Refining a nanobody against replication factor A protein 3

The target was replication factor A protein 3 from Mucoromycotina fungi, a subunit of a complex that binds single-stranded DNA. The sequence used may cover only one domain.

Target sequence: MEKPTPRINSGLRQKYIDKTVRLTGKVVSFTGESALVESSDGGQIIIKTNRDTTWGTSYVELIGRVEKDFTFTEFSSINLGENIDLKLVDKVVEYGQKYPDLFE

Starting nanobody: QVQLQESGGGSVQAGGSLRLSCVASGSTSGIIVTDWYRQAPGKQRELVAGIQSNGTIKYGDFVKGRFTISRDNAKNTVYLQMDSLKPEDTAVYYCAALVRTSSGFYYQYWGHGTQVTVSS

Structure prediction before any mutation:
């Protein structure tokens, strides 16, 4: 059976440990090996980038795995530009939890 | 669409070995990550090992060098070699694949699982 990857925020990490998910956020800092991203709920998440990841915009969508230490291993990323409303994104995350048949 | 079929499970005494196979078919060119998970009765599903398309490998902490994940791209097959098996390894083992479609959506596909039973 196939499902779109679930969209999460920083507070949902415990529920999704070891699972592949989507995370939208604002890049706070980037050192090439790791990054700090502000999630849609305002929580900051350490992202482990381990390839030639290049983020060309302030907002990114990440697809990856939540690790047991609550870091996030990035498998793929999408540049979202400069004009993302993280409060709206967080509503989408909230609706995905309340109505999983519509978003998963 | 991607279909995954696990095989190679069975019963073995503690200390024994098994090799699991996950054969992918369908639109396999979009596979980004292939993972093995396991689930024992009454426990949550946990990651055993994963291999990314770029070759990056991750193992669950409990593996402690006993299992090896590998991939044969010509056969669209990911393997899990399981050595030094313990009764605690008894579980259904599932293959899962993360796929990026041509339209840019990400889906995770799952096999039906293969039972591994390790007796003391």

Both chains are numbered sequentially, without an antibody numbering scheme. Every structure here was computed and every binding outcome inferred from those structures, with nothing measured.

The site combined the target's N-terminal stretch with neighbouring strands carrying Thr20, Ile63, Arg65, Glu67 and Phe75. The nanobody's CDR3 ran along the N-terminal stretch, CDR1 and CDR2 met Phe75, and the framework lay against Asp18. Each variant was built on the best design so far, called the reference, and compared with it. Substitutions always refer to the nanobody.

The first variant, Gln108Glu in CDR3, was predicted to weaken the interaction. Gln108 had formed a backbone-to-backbone hydrogen bond with target Lys3. Glutamate can make the same bond, yet the variant had no reliable binding pose, so the contacts did not explain the loss.

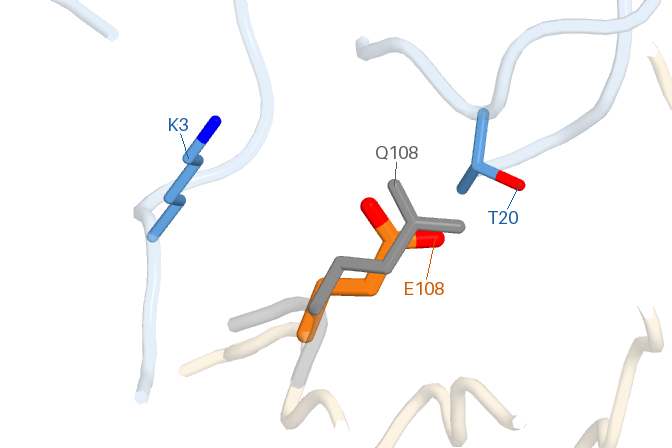
Gln108Glu near target Lys3 and Thr20, with the old side chain gray, the new one orange and target residues blue, as in all close-ups. In every panel, a dashed line is a polar contact in that particular model; some don't hold up in repeat predictions, and the text doesn't count them.

Gln52Phe, Asn54Asp and Lys58Ser, all in CDR2, together ranked far below the reference in the predictions. The original residues had touched target Phe75 and Arg51 and formed a salt bridge with Glu67, respectively. The variant could not be placed with confidence, and no single substitution could be blamed.

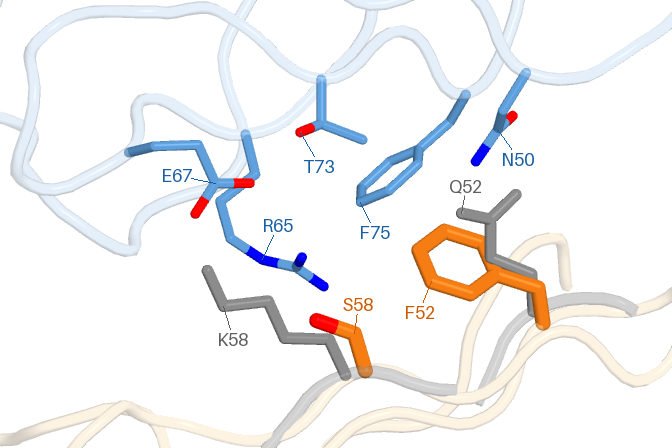
Gln52Phe and Lys58Ser overlaid on the reference pose, near target Arg65, Glu67 and Phe75.

The predicted effect of Leu98Asn in CDR3 was stronger binding. Leucine had packed against target Thr20, Ile63 and Phe75. Asparagine kept the Thr20 contact and added a hydrogen bond to Thr5, suggesting that a small polar group suited the space by these two threonines. Nanobody Ile32 now reached Phe75, while Tyr106 exchanged its contacts with target Ser76 for one with Arg22. This variant became the reference.

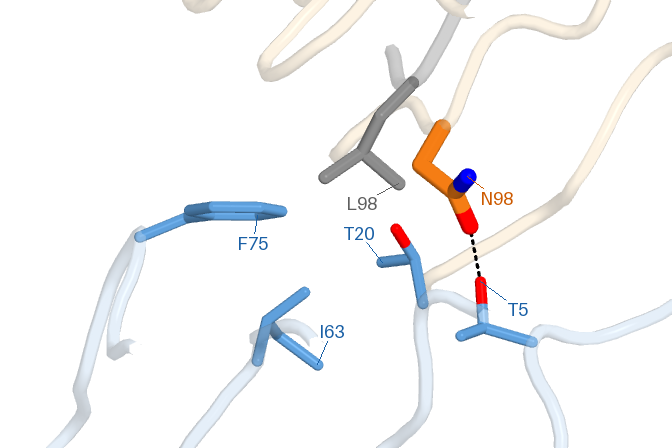
Leu98Asn among target Thr5, Thr20, Ile63 and Phe75.

Combining Val33Leu in CDR1, Lys58Arg in CDR2 and Tyr109Phe in CDR3 greatly weakened the predicted interaction. The replaced residues had met target Phe75, the Arg65 and Glu67 pair, and Glu2, respectively. Although each substitution was conservative, together they left no dependable pose.

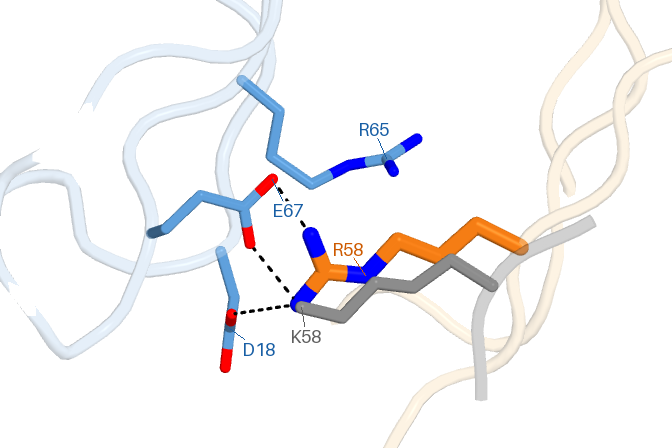
Lys58Arg near target Asp18, Arg65 and Glu67.

Tyr106Phe in CDR3 placed the design far below the reference in the modelling. Tyrosine had made a backbone hydrogen bond with target Thr5 and packed on Arg22, Ile63 and Ile78. The variant bound in a different pose, with phenylalanine against another patch that included Thr31, Leu36 and Ile46. The contacts did not show why removing a hydroxyl had moved it.

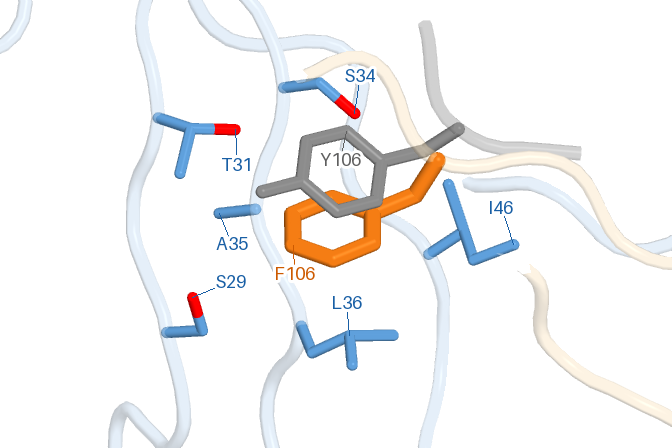
Tyr106Phe with the two binders superimposed, near target Thr31, Ser34, Ala35, Leu36 and Ile46.

With Gln52Lys, Asn98Leu and Gln108Glu, binding was expected to become much weaker. Gln52 had rested on target Phe75 and Asn98 had bonded to Thr5. In this reference, Gln108 also touched Thr5 and Pro6 and bonded to the Thr20 backbone. No credible pose emerged, and undoing the earlier gain at position 98 was only one possible cause.

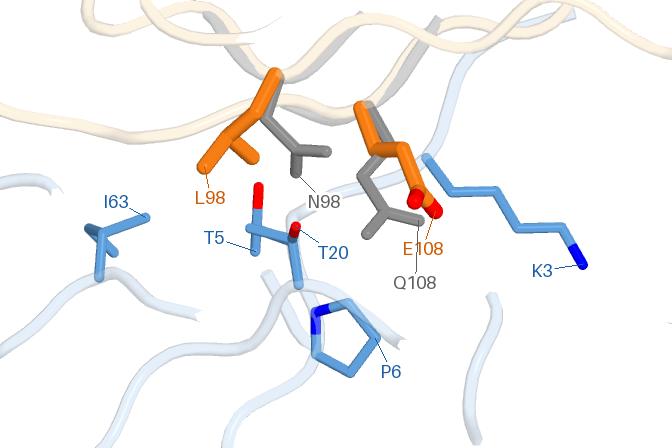
Gln108Glu and Asn98Leu overlaid on the reference pose, near target Lys3, Thr5, Thr20 and Ile63.

Asp35Asn in CDR1 sharply weakened the modelled interaction. Aspartate had formed a salt bridge with target Arg65, and the variant had no reliable pose. Because asparagine is nearly the same shape but neutral, the charge was probably what mattered.

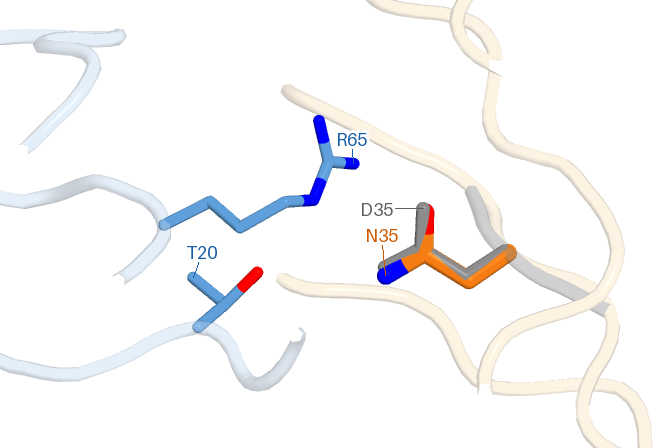
Asp35Asn overlaid on the reference pose, near target Thr20 and Arg65.

The prediction for Tyr109Trp in CDR3 fell below the reference. Tryptophan packed on target Glu2 just as tyrosine had, but nanobody Tyr107 lost contact with target Glu104. The larger ring found no new partner and may have disturbed the loop.

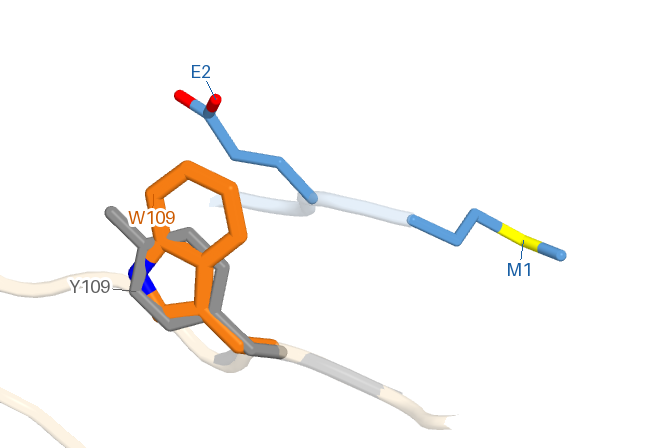
Tyr109Trp beside target Met1 and Glu2.

The computed effect of Ile32Phe in CDR1, with Asn98Tyr and Gln108Tyr in CDR3, was much weaker predicted binding. The old residues had touched target Phe75, Thr5 and Thr20, among others. Three new aromatic rings may have crowded this area, but the pose was too uncertain to tell.

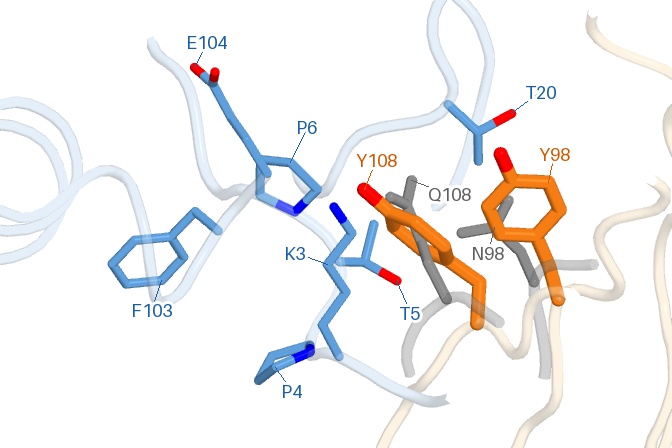
Gln108Tyr and Asn98Tyr near target Lys3, Pro4, Thr5, Pro6 and Thr20.

Three CDR3 substitutions, Arg100Lys, Gln108Leu and Tyr109His, greatly weakened the computed interaction. Arg100 had lain against target Ile78, Gln108 along Lys3, Thr5 and Pro6, and Tyr109 against Glu2. The variant had no trustworthy pose, and the three effects could not be separated.

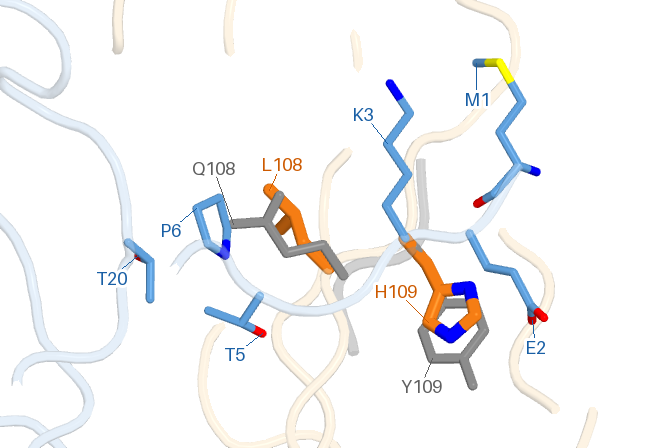
Gln108Leu and Tyr109His overlaid on the reference pose, near target Glu2, Lys3, Thr5 and Thr20.

Gln52Trp in CDR2 ranked far below the reference in predicted binding. Glutamine had packed on target Phe75. A ring might seem a natural partner for phenylalanine, but tryptophan gave no confident placement, perhaps because it was too bulky.

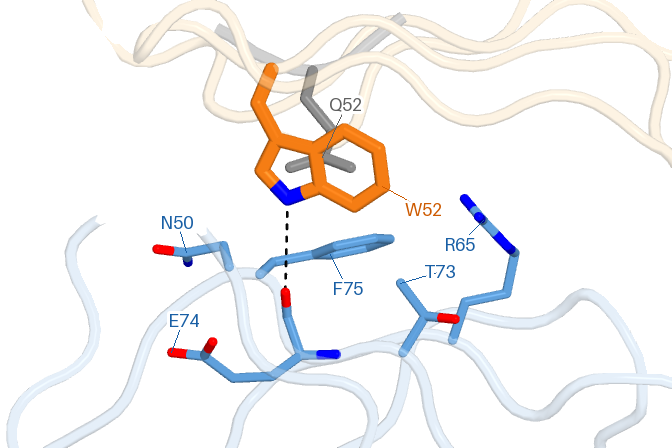
Gln52Trp near target Asn50, Arg65, Thr73 and Phe75.

Tyr109Ser was expected to make binding weaker. Where tyrosine had packed on target Glu2, serine only grazed Met1 and Glu2. Nanobody Tyr107 lost its packing on Lys3, Pro4 and Glu104, and framework Arg45 came near the like-charged target Lys3. With both a larger and a smaller residue faring worse, tyrosine appeared well sized to support this end of CDR3.

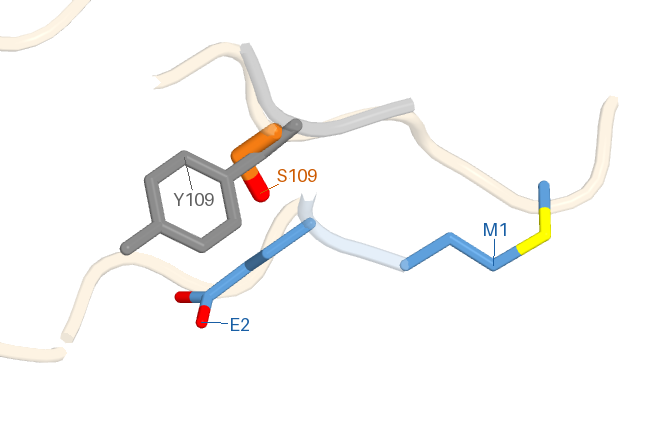
Tyr109Ser beside target Met1 and Glu2.

Gly50Lys in CDR2 severely weakened the predicted interaction. Glycine had sat at the edge of contact with target Arg65, and the variant had no reliable pose. A long, positive side chain there plausibly brought both crowding and repulsion.

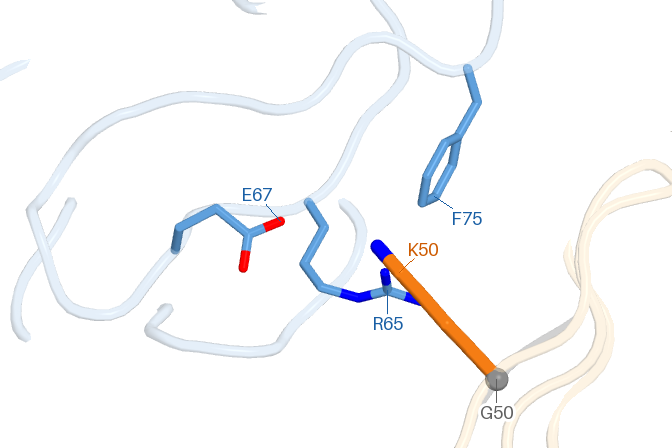
Gly50Lys overlaid on the reference pose, near target Arg65, Glu67 and Phe75.

Lys58Gln, Tyr106Phe and Gln108Glu together placed the design far above the reference in the predictions. Lys58 had packed on target Arg65 and formed a salt bridge with Glu67, whereas glutamine hydrogen-bonded to both. A neutral amide can serve such oppositely charged neighbours without repelling either. Phe106 kept tyrosine's packing and gained another backbone hydrogen bond to Thr5. Glu108 kept only the backbone bond to Lys3, while nanobody Gln52 and Asn54 gained hydrogen bonds to target Asn50.

Tyr106Phe and Gln108Glu had each fared worse alone, the latter in the starting design, so their effects seemed to depend on context. Lys58Gln was never tried alone, and the credit belonged to the combination. All three were carried into the new reference.

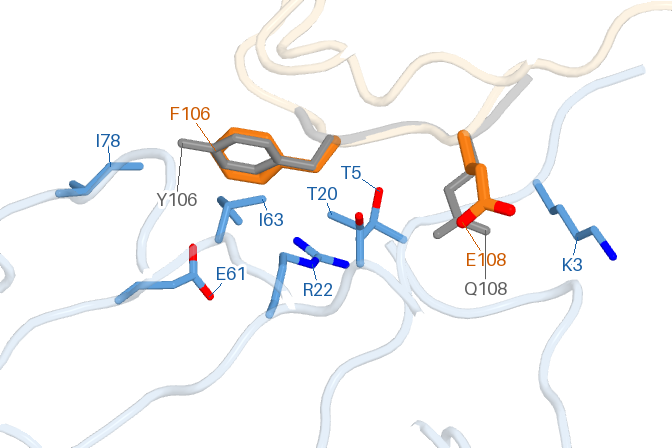
Tyr106Phe and Gln108Glu near target Lys3, Thr5, Arg22, Ile63 and Ile78.

With Ile32Val in CDR1, predicted binding stayed about the same. Isoleucine had packed on target Phe75 and Ser76, while the shorter valine only brushed Ile63 and Ser76. Nanobody Asn98 gained contact with Ile63, possibly compensating. The reference kept its isoleucine.

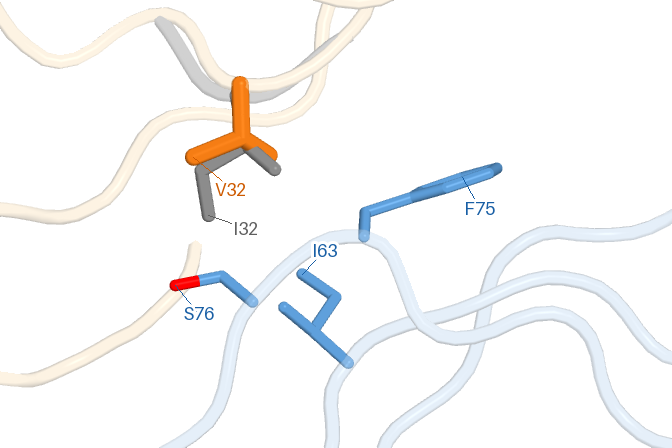
Ile32Val near target Ile63, Phe75 and Ser76.

Gln58Leu greatly weakened the modelled interaction. Leucine still packed on target Arg65 but could not make glutamine's hydrogen bonds to Arg65 and Glu67, which suggested that this charged pair needed a polar partner. Elsewhere, nanobody Tyr109 gained a hydrogen bond to target Glu2, and Trp110 lost contact with Met1.

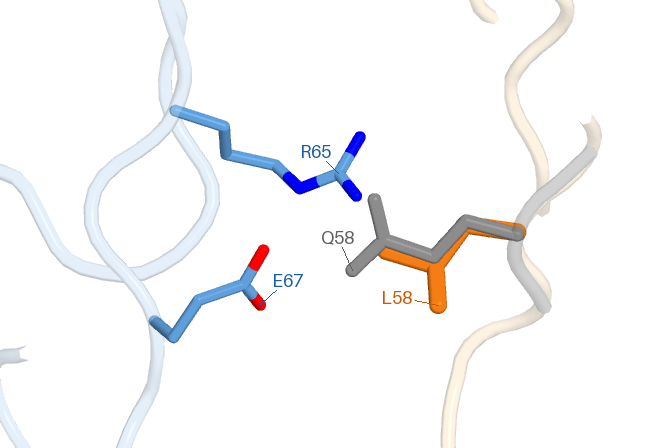
Gln58Leu facing target Arg65 and Glu67.

Phe106Pro ranked above the reference in computed binding. Proline kept both backbone hydrogen bonds with target Thr5 and the packing on Arg22 and Ile63, trading contact with Ile78 for packing on Thr5. Nanobody Asn98 also settled against Thr5, while Phe105 lost contact with target Glu104. An aromatic ring was evidently dispensable, and proline may have stiffened CDR3 in a suitable shape. This variant became the reference.

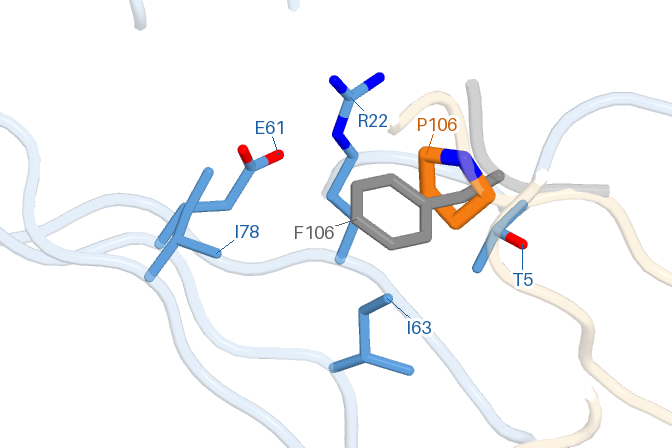
Phe106Pro among target Thr5, Arg22, Ile63 and Ile78.

The predicted effect of Val33Thr in CDR1 was weaker binding. Both residues packed on target Phe75, and nanobody Gln58 even gained packing on Arg65, so the contacts gave no clear reason. Threonine replaces a methyl with a hydroxyl, which may have been less suited to the nonpolar ring.

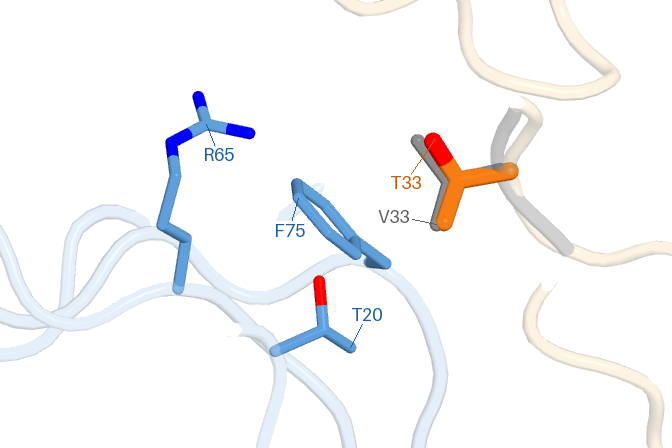
Val33Thr near target Thr20, Arg65 and Phe75.

Asp35Gln was predicted to weaken the interaction. Glutamine hydrogen-bonded to target Thr20 in place of aspartate's salt bridge with Arg65, and nanobody Gln58 lost its bonds to Arg65 and Glu67. As with asparagine, a neutral amide fell short, suggesting that the negative charge held this polar network together.

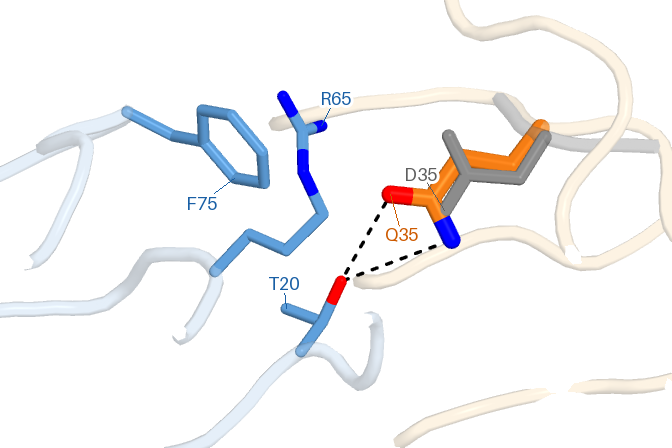
Asp35Gln near target Thr20, Arg65 and Phe75.

The best design overall carried Lys58Gln, Leu98Asn, Tyr106Pro and Gln108Glu. It was predicted to bind far better than the starting nanobody, with a confidently modelled interface in which Glu108 also formed a salt bridge with target Lys3.

Final nanobody: QVQLQESGGGSVQAGGSLRLSCVASGSTSGIIVTDWYRQAPGKQRELVAGIQSNGTIQYGDFVKGRFTISRDNAKNTVYLQMDSLKPEDTAVYYCAANVRTSSGFPYEYWGHGTQVTVSS

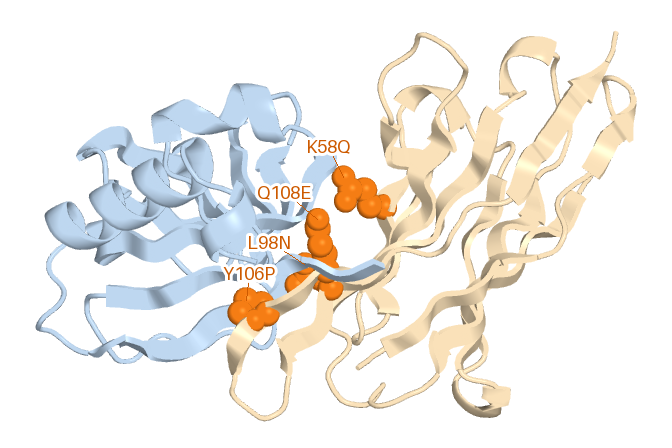
The final complex, with the target pale blue, the nanobody pale orange and side chains that differ from the start shown as orange spheres.

For this target, the predictions favored a CDR3 that paired its backbone with the N-terminal stretch, nanobody Pro106 bonding to target Thr5 and Glu108 to Lys3. They also favored a small polar Asn98 by target Thr5 and Thr20, and tyrosine at 109 against Glu2. Target Arg65 was best met by a negative charge at nanobody position 35, with a neutral hydrogen-bonding Gln58 spanning Arg65 and Glu67. Around target Phe75, the preferred residues were a nonpolar Val33 and a slim, polar Gln52, while position 32 accepted isoleucine or valine.

The predictions argued against neutralizing position 35, putting leucine at 58, placing lysine at 50 or tryptophan at 52, and enlarging or shrinking the side chain at 109. They also showed that a substitution disfavored alone could still be part of a favorable combination.